# A minibinder against an EthD domain-containing protein

The target was an EthD domain-containing protein from Sordariomycetes.

Target sequence: MAYTVVMLVYRNPKMTPGQFKDHYENKHIPLMKKLLGASFPLSHSRRYILRSDADGHTATVLAGTQVDFEFDCVSELKFESEAGFHSMSTLLSSAENSEAVGEDCMAFMDPGKTKMVVLGEVNTTSG

Starting binder: MSIEELEEIAEELMEELKEKKGKDIPEIYFIIFWYRWMVYAAKKNYEEGEVEEEEAIKFLESIIPILRRLLQ

This is the structural model for those sequences.
């Protein structure tokens, strides 16, 4: 049974959105691929909020307010099963890996704000 | 309470979660990893001068009830 986790990732307040994206794509993902090997998710998608280059880095909000969209990335981790998620989690929490993973995450993410939830059924209708 | 004392409490709760809920909450190892990282982050931010001691303490104090609710 597929197992899917959605994350609302908030950037480290010391970073611009560009720096956050650069670190996520070019540092974090390669590190996770190296450390997790076969336990890496079937997919890890990153959907970045489009933000202005101007000061404040505001989003184009179609409904709601800027405060509703303070996260910078909607990420999805997909696994073939719950066991795959457990396998990844065991590796991340190991004494071997936890310091390196923690330091990397601290560089680009805000741990106090970042949220994660397991999705239920995922259905897609195409036009 | 001190940062060290709050860290110790959080670590004890995380270990208890693993022992008591490991079979019932399949996600327990990821949850423990996440909150252990949050504890590490609070300490490091204080040590580097990014937050005041009171801020770090309040952050750590916010984690304790979450861990306790998971034990219920």
């Amino acid at each position: 049974m597929a197992y899917t986790v959605v994350m609302l990732v908030y950037r480290n307040p010391k970073m611009t959105p560009g720096q956050f994206k650069d670190h996520y794509e070019n540092k974090h993902i390669p590190l996770m691929k190296k450390l997790l090997g076969a336990s890496f998710p079937l997919s890890h998608s990153r959907r970045y909020i489009l933000r202005s280059d101007a000061d404040g880095h505001t989003a184009t909000v179609l409904a709601g307010t800027q405060v509703d969209f303070e996260f910078d990335c909607v990420s999805e981790l997909k696994f073939e099963s719950e066991a795959g998620f457990h396998s990844m989690s065991t590796l991340l929490s190991s004494a071997e890996n936890s310091e390196a993973v923690g330091e990397d995450c601290m560089a680009f993410m805000d741990p106090g704000k970042t949220k994660m939830v397991v999705l239920g059924e995922v259905n897609t209708t195409s036009g | 309470m001190s940062i060290e004392e709050l860290e110790e409490i959080a670590e004890e709760l995380m270990e208890e979660l693993k022992e008591k809920k490991g079979k019932d909450i399949p996600e327990i190892y990821f949850i423990i990893f996440w909150y252990r990282w949050m504890v590490y982050a609070a300490k490091k931010n204080y040590e580097e001068g990014e937050v005041e001691e009171e801020e770090a303490i309040k952050f750590l104090e916010s984690i304790i009830p979450i861990l306790r609710r998971l034990l219920q």

All structures and binding changes described here were computed, not measured.

## The central helix

The first variant carried Glu27Lys, Phe30Ile, Phe33Leu and Ala41Ser in the binder's second, central helix. It ranked worse than the starting design, which remained the template, the best design so far. Phe30 had packed against target Phe85, Met88, Ser89 and Met116, and Phe33 against target Leu92, Ser93 and Val101. Smaller side chains may have covered this largely nonpolar surface poorly, but the variant could not be placed reliably.

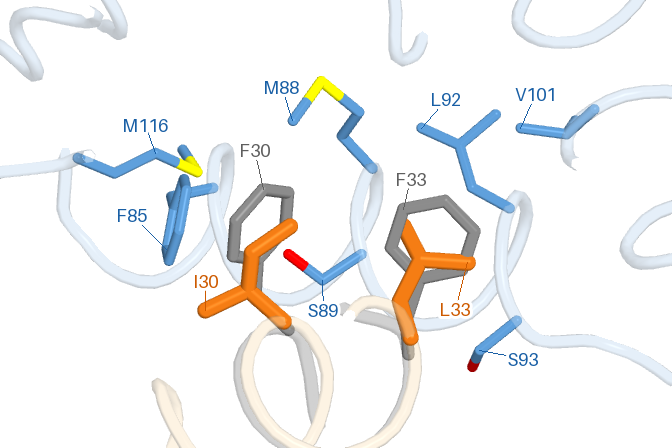
Phe30Ile and Phe33Leu near target Phe85, Leu92 and Met116, with old side chains gray, new ones orange and target residues blue. In every panel, a dashed line is a polar contact in that particular model; the discussion ignores those that don't recur across predictions.

With Glu27Tyr, Tyr29Pro and Trp37Met, predicted affinity rose sharply, and all three entered the template. Tyr27 only grazed target Phe85 and lacked the glutamate's hydrogen bond to target Tyr3, but the change removed a negative charge beside target Glu82. Pro29 kept the contact with target His86 and added Ser89 and Thr90. Met37 still lay against target Gly102, Cys105 and Pro111, without the tryptophan's hydrogen bond to the Gly102 backbone. Elsewhere, the backbone of binder Gly22 gained a hydrogen bond to target His86. Less repulsion and a closer fit may explain the gain, though no mutation was isolated.

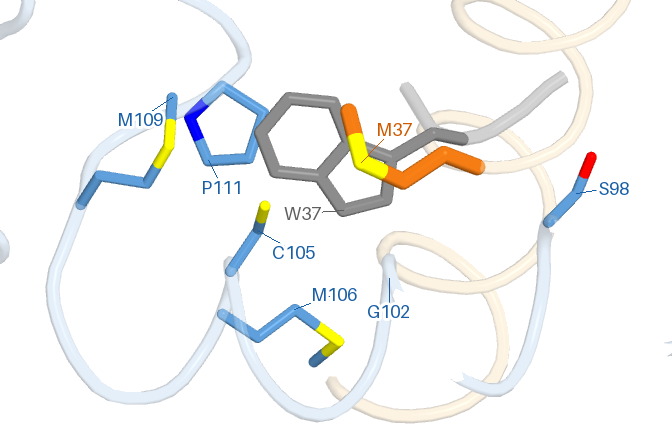
Trp37Met beside target Gly102, Cys105, Met109 and Pro111.

The pair Phe30Ile and Ala41Leu ranked far worse and was dropped. Ile30 reached only target Phe85, losing Met88, Ser89 and Met116, whereas Leu41 kept target Met106 and added Pro111. The lost aromatic packing seemed the likelier cause, although binder Trp34 and Arg36 also shed contacts.

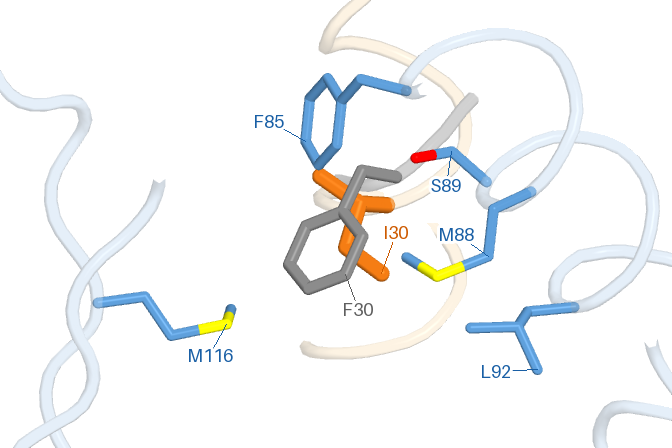
Phe30Ile among target Phe85, Met88, Ser89 and Met116.

Pro29Tyr, Phe30Gly and Trp34Met lowered predicted affinity greatly. The new contacts were uncertain, but in the template Trp34 had rested on target Met109, Pro111, Thr114 and Met116, sharing the last with Phe30. Removing both rings probably hollowed out the middle of the interface, and glycine may also have loosened the helix.

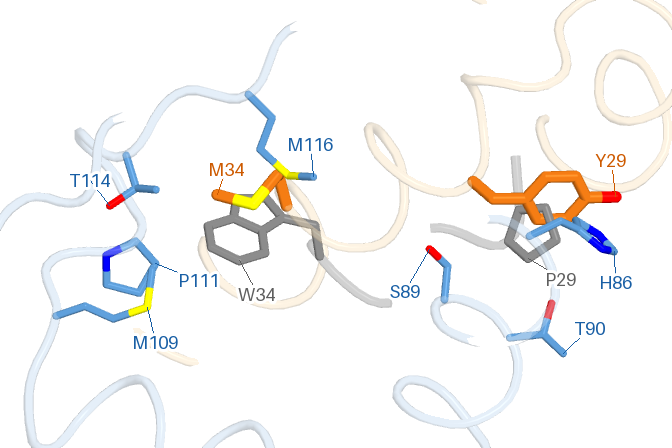
Trp34Met and Pro29Tyr with target His86, Thr90, Pro111 and Met116.

A variant combining Ile32Gln, Phe33Leu, Arg36His and Ala41Phe was predicted to bind far worse and gave no trustworthy complex. Binder Ile32, Phe33 and Arg36 had converged on target Ser93, with the arginine hydrogen-bonding to its backbone. The shorter histidine may have been unable to reach that partner, while leucine offered less surface than phenylalanine.

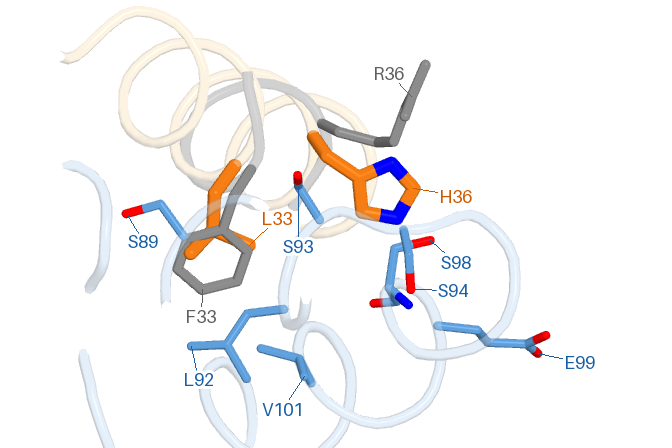
Phe33Leu and Arg36His near target Leu92, Ser93, Ser98 and Val101.

Predicted affinity fell steeply with Phe30Tyr, Arg36Pro and Tyr40Leu. The mutations removed the side chains that hydrogen-bonded to target Ser93 and Glu103, and the binder's position became uncertain. Proline in mid-helix breaks the backbone hydrogen-bond pattern, and a hydroxyl at position 30 might be costly to bury, so several causes were plausible.

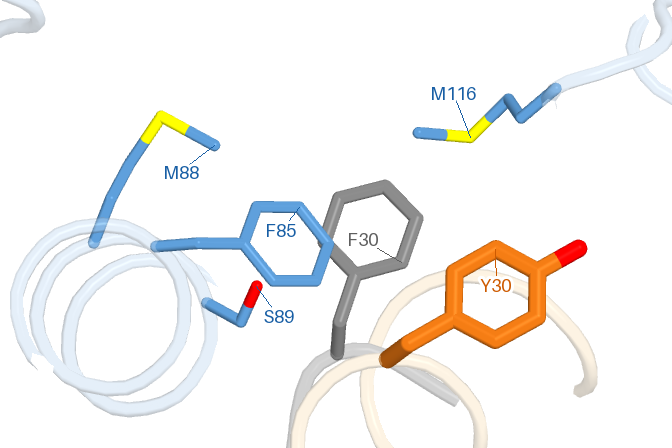
Phe30Tyr beside target Phe85, Met88, Ser89 and Met116.

## The helix and its flanking loops

Gly22Asn, Met38Phe and Glu50Tyr together ranked far worse. In the template, Gly22 in the first helix had bonded to target His86, Met38 had skimmed target Pro111 and Gly112, and the loop residue Glu50 had formed a salt bridge with target Lys14. Loss of that charge pair or crowding by the new ring at 38 may have contributed, but there was no dependable structure to tell.

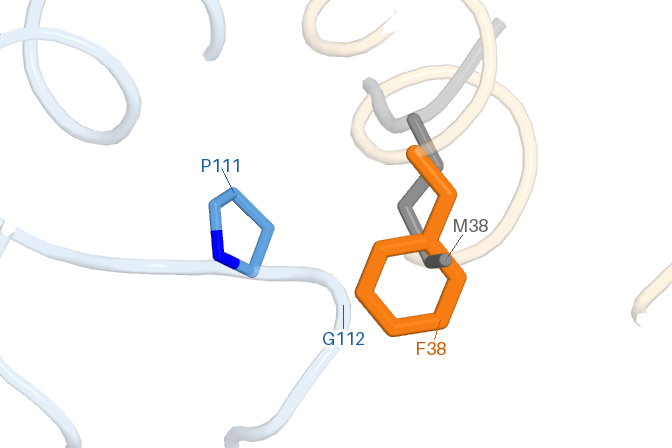
Met38Phe next to target Pro111 and Gly112.

The combination of Gly22Ser, Pro26Lys, Met37His and Ala41Met was expected to hurt binding severely, and its placement was unresolved. Pro26, in the loop before the central helix, had touched target Glu82 and His86, and Ala41 target Met106. A polar histidine may have been ill suited to the patch that Met37 had covered, at target Gly102, Cys105 and Pro111.

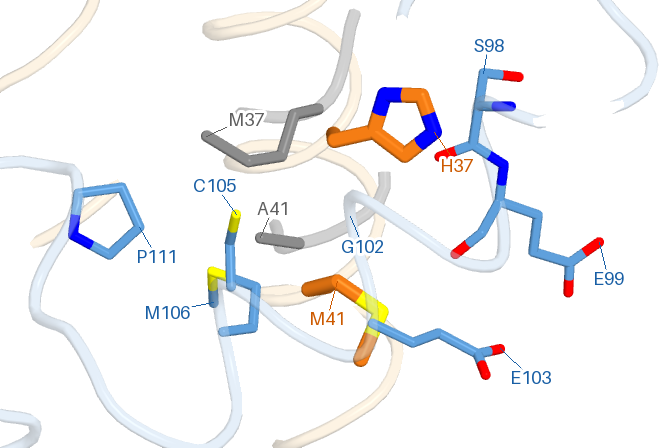
Met37His and Ala41Met near target Gly102, Cys105, Met106 and Pro111.

Tyr35Asn with Tyr40Phe gave higher predicted affinity and became the template. Position 35 made no lasting target contact in either form. Phe40 gave up the hydrogen bond to target Glu103, yet still packed against Glu99, Glu103 and Met106 and now reached Gly102. This suggested that the ring mattered more than its hydroxyl, although an indirect effect of Asn35 could not be excluded.

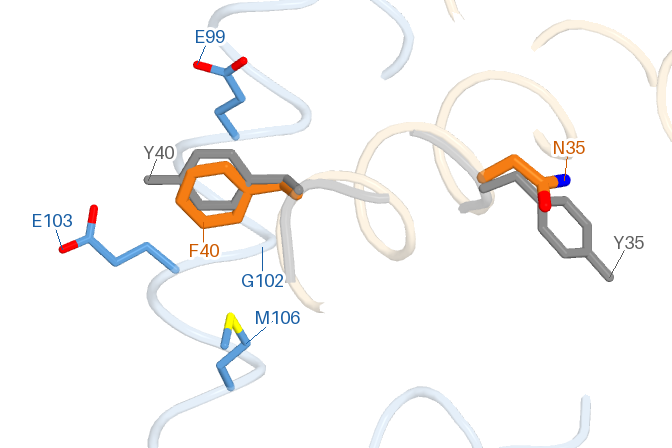
Tyr40Phe and Tyr35Asn, with target Glu99, Gly102, Glu103 and Met106.

On this template, Pro29Tyr, Trp34Ser, Met37His and Glu50Tyr ranked far worse. No reliable binding mode emerged. Two nonpolar side chains that had met target Pro111 became polar, and the charge paired with target Lys14 disappeared, so both packing and electrostatic attraction probably suffered.

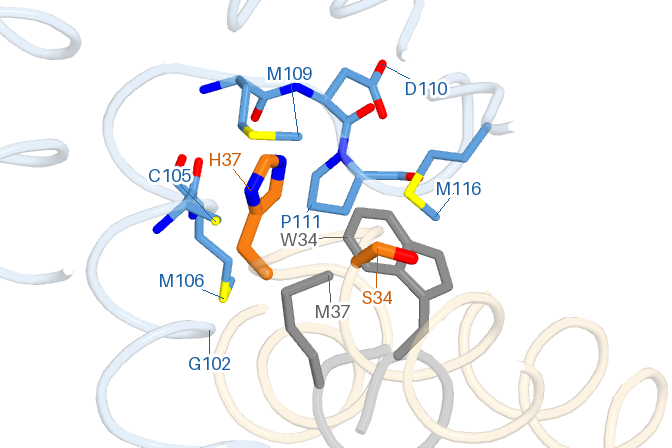
Met37His and Trp34Ser, laid onto the template's pose, near target Cys105, Pro111 and Met116.

Gly22Met and Lys23Gln, at the end of the first helix, left predicted affinity about the same and were not kept. The backbone hydrogen bond from position 22 to target His86 gave way to a glancing contact, and Gln23 lost the lysine's faint touch on that histidine. The bond therefore appeared dispensable.

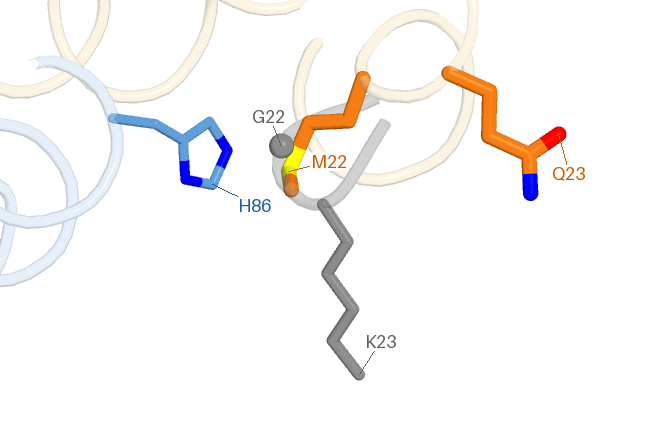
Gly22Met and Lys23Gln beside target His86.

## The two ends of the interface

The variant with Glu7Lys, Pro26Ile, Ala41Ile and Asn45Lys ranked better, and all four were carried forward. At one end, Ile26 kept target Glu82 and exchanged His86 for Tyr3. At the other, Ile41 spanned target Gly102, Met106 and Pro111, where alanine had met only Met106, and Lys45 packed against that methionine, which asparagine had merely brushed. Lys7 had no stable target contact. Fuller packing at the ends was a plausible explanation, though binder Phe40 lost its own contact with target Met106.

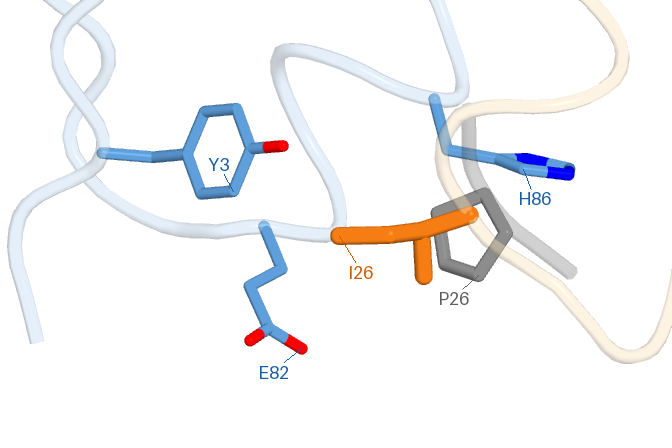
Pro26Ile with target Tyr3, Glu82 and His86.

Gly22Arg plus Tyr27Phe was predicted to bind worse. Phe27 grazed target Phe85 just as tyrosine had, and Arg22 lost the backbone bond to target His86. Since that bond had disappeared without penalty in the Gly22Met variant, the contacts did not explain the decline.

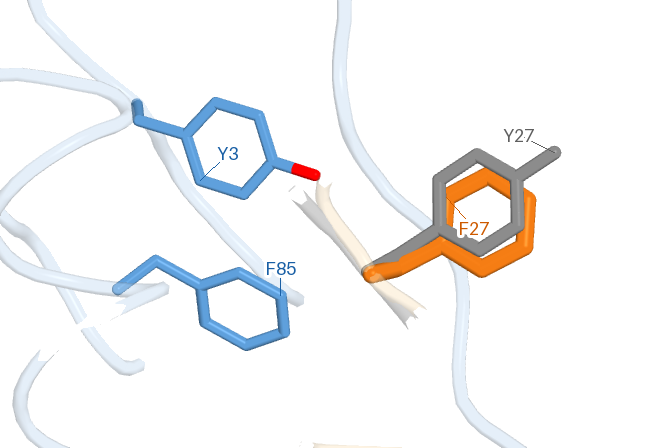
Tyr27Phe near target Tyr3 and Phe85.

Ile26Pro, Pro29Tyr, Phe40Tyr and Leu60Ile ranked about level with the template, which was retained. Pro26 lost target Tyr3, Tyr29 covered the same target residues as proline, and Tyr40 traded contact with target Gly102 for the hydrogen bond to Glu103. Position 60, in the third helix, stayed out of steady contact. Unless opposing effects cancelled, these reversions suggested that Ile26, Pro29 and Phe40 were not essential to the earlier gains.

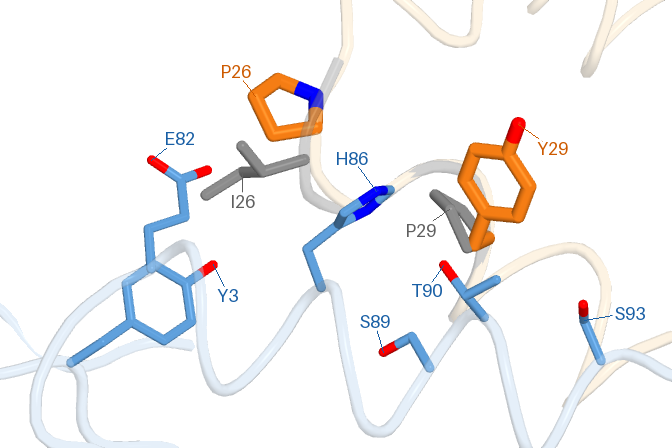
Pro29Tyr and Ile26Pro beside target Tyr3, Glu82, His86 and Thr90.

For Ile26Gln, Met38Tyr and Ile41Asn, predicted affinity was far lower. Gln26 and Tyr38 formed new hydrogen bonds to the backbones of target Ala83 and Pro111, respectively. Asn41, however, kept only target Met106, losing Gly102 and Pro111, and binder Phe40 and Lys44 also lost packing. Polar groups must shed water to pair at an interface, so the new bonds may have returned too little to offset these losses.

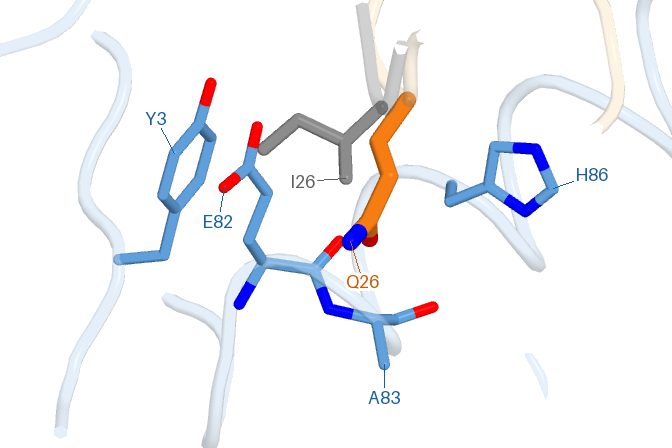
Ile26Gln with target Tyr3, Glu82, Ala83 and His86.

Introducing Ile32Tyr, Arg36Met and Met38Tyr was expected to hurt greatly, and the geometry of the complex was left in doubt. Methionine could not reproduce the arginine's hydrogen bond to target Ser93. The tyrosines may also have been too bulky where Ile32 had met target Ser93 and Met38 had met target Pro111.

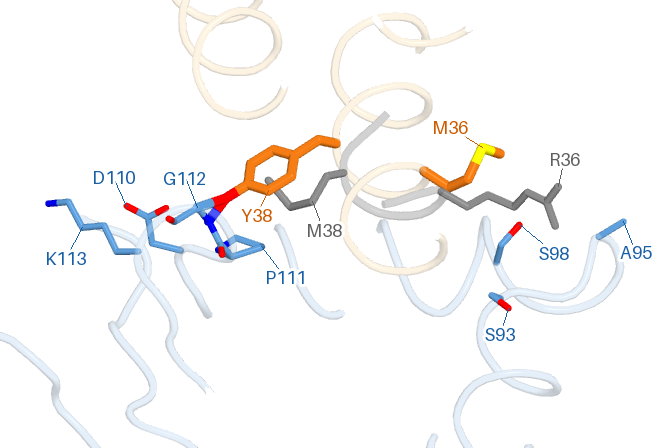
Met38Tyr and Arg36Met near target Ser93, Ser98, Pro111 and Gly112.

## The rim and outer surface

Gly22Ala, Ile25Asn, Pro29Met and Glu48Asn made little difference to the ranking and were not adopted. Ala22, Asn25 and Met29 all lost touch with target His86, though Met29 kept Ser89 and Thr90. Position 48 still only brushed target Met106. Binder Lys44 lost its salt bridge to target Glu103, while binder Tyr27 gained packing against target Phe85 and Val118, perhaps in compensation.

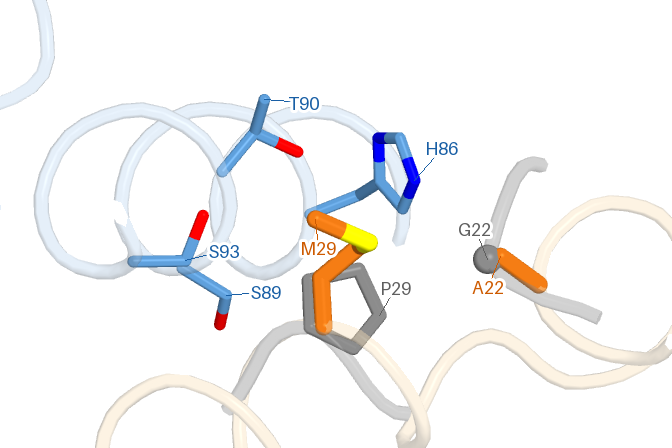
Pro29Met and Gly22Ala with target His86, Ser89 and Thr90.

With Glu4Asp, Glu52Ser and Ile57Lys, predicted affinity was essentially unchanged, and the template stood. These positions lay in the first helix, the second loop and the third helix. None engaged the target steadily before or after mutation, consistent with the neutral result.

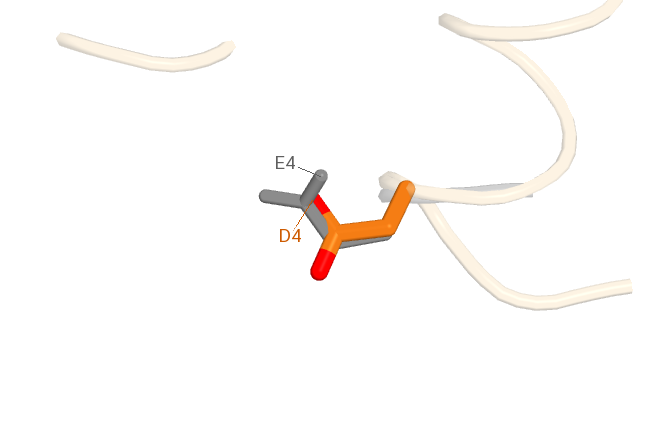
Glu4Asp, with no target residue close enough to be drawn.

## The interface as a whole

The best design ranked far better than the start and had a confidently predicted interface. It carried Glu7Lys, Pro26Ile, Glu27Tyr, Tyr29Pro, Tyr35Asn, Trp37Met, Tyr40Phe, Ala41Ile and Asn45Lys.

Final binder: MSIEELKEIAEELMEELKEKKGKDIIYIPFIIFWNRMMVFIAKKKYEEGEVEEEEAIKFLESIIPILRRLLQ

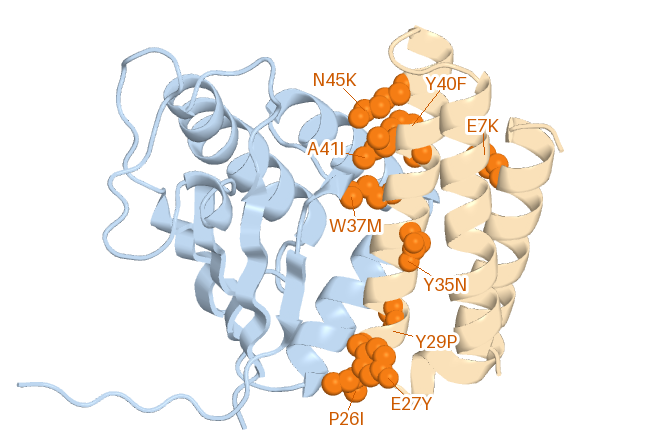
The final complex, with the target pale blue, the binder pale orange and side chains that differ from the start as orange spheres.

The predictions favored a helix presenting a broad nonpolar face to this target, although grouped mutations left each position's role an inference. Its core was aromatic: Phe30 against target Phe85, Met88 and Met116, Phe33 against target Leu92 and Val101, and Trp34 against target Thr114 and Met116. Met37, a ring at 40 and Ile41 extended that face around target Gly102, with Ile41 and Lys45 covering target Met106. The favored polar partners were Arg36 for the backbone of target Ser93, Glu50 for target Lys14 and, less critically, Lys44 for target Glu103.

At the rim, the better-ranked designs had an uncharged residue at binder position 27, while position 29 accepted proline, tyrosine or methionine. The predictions disfavored variants that shrank the core aromatics, replaced Arg36, put an aromatic ring at 38, or placed histidine at 37 or a small polar side chain at 41.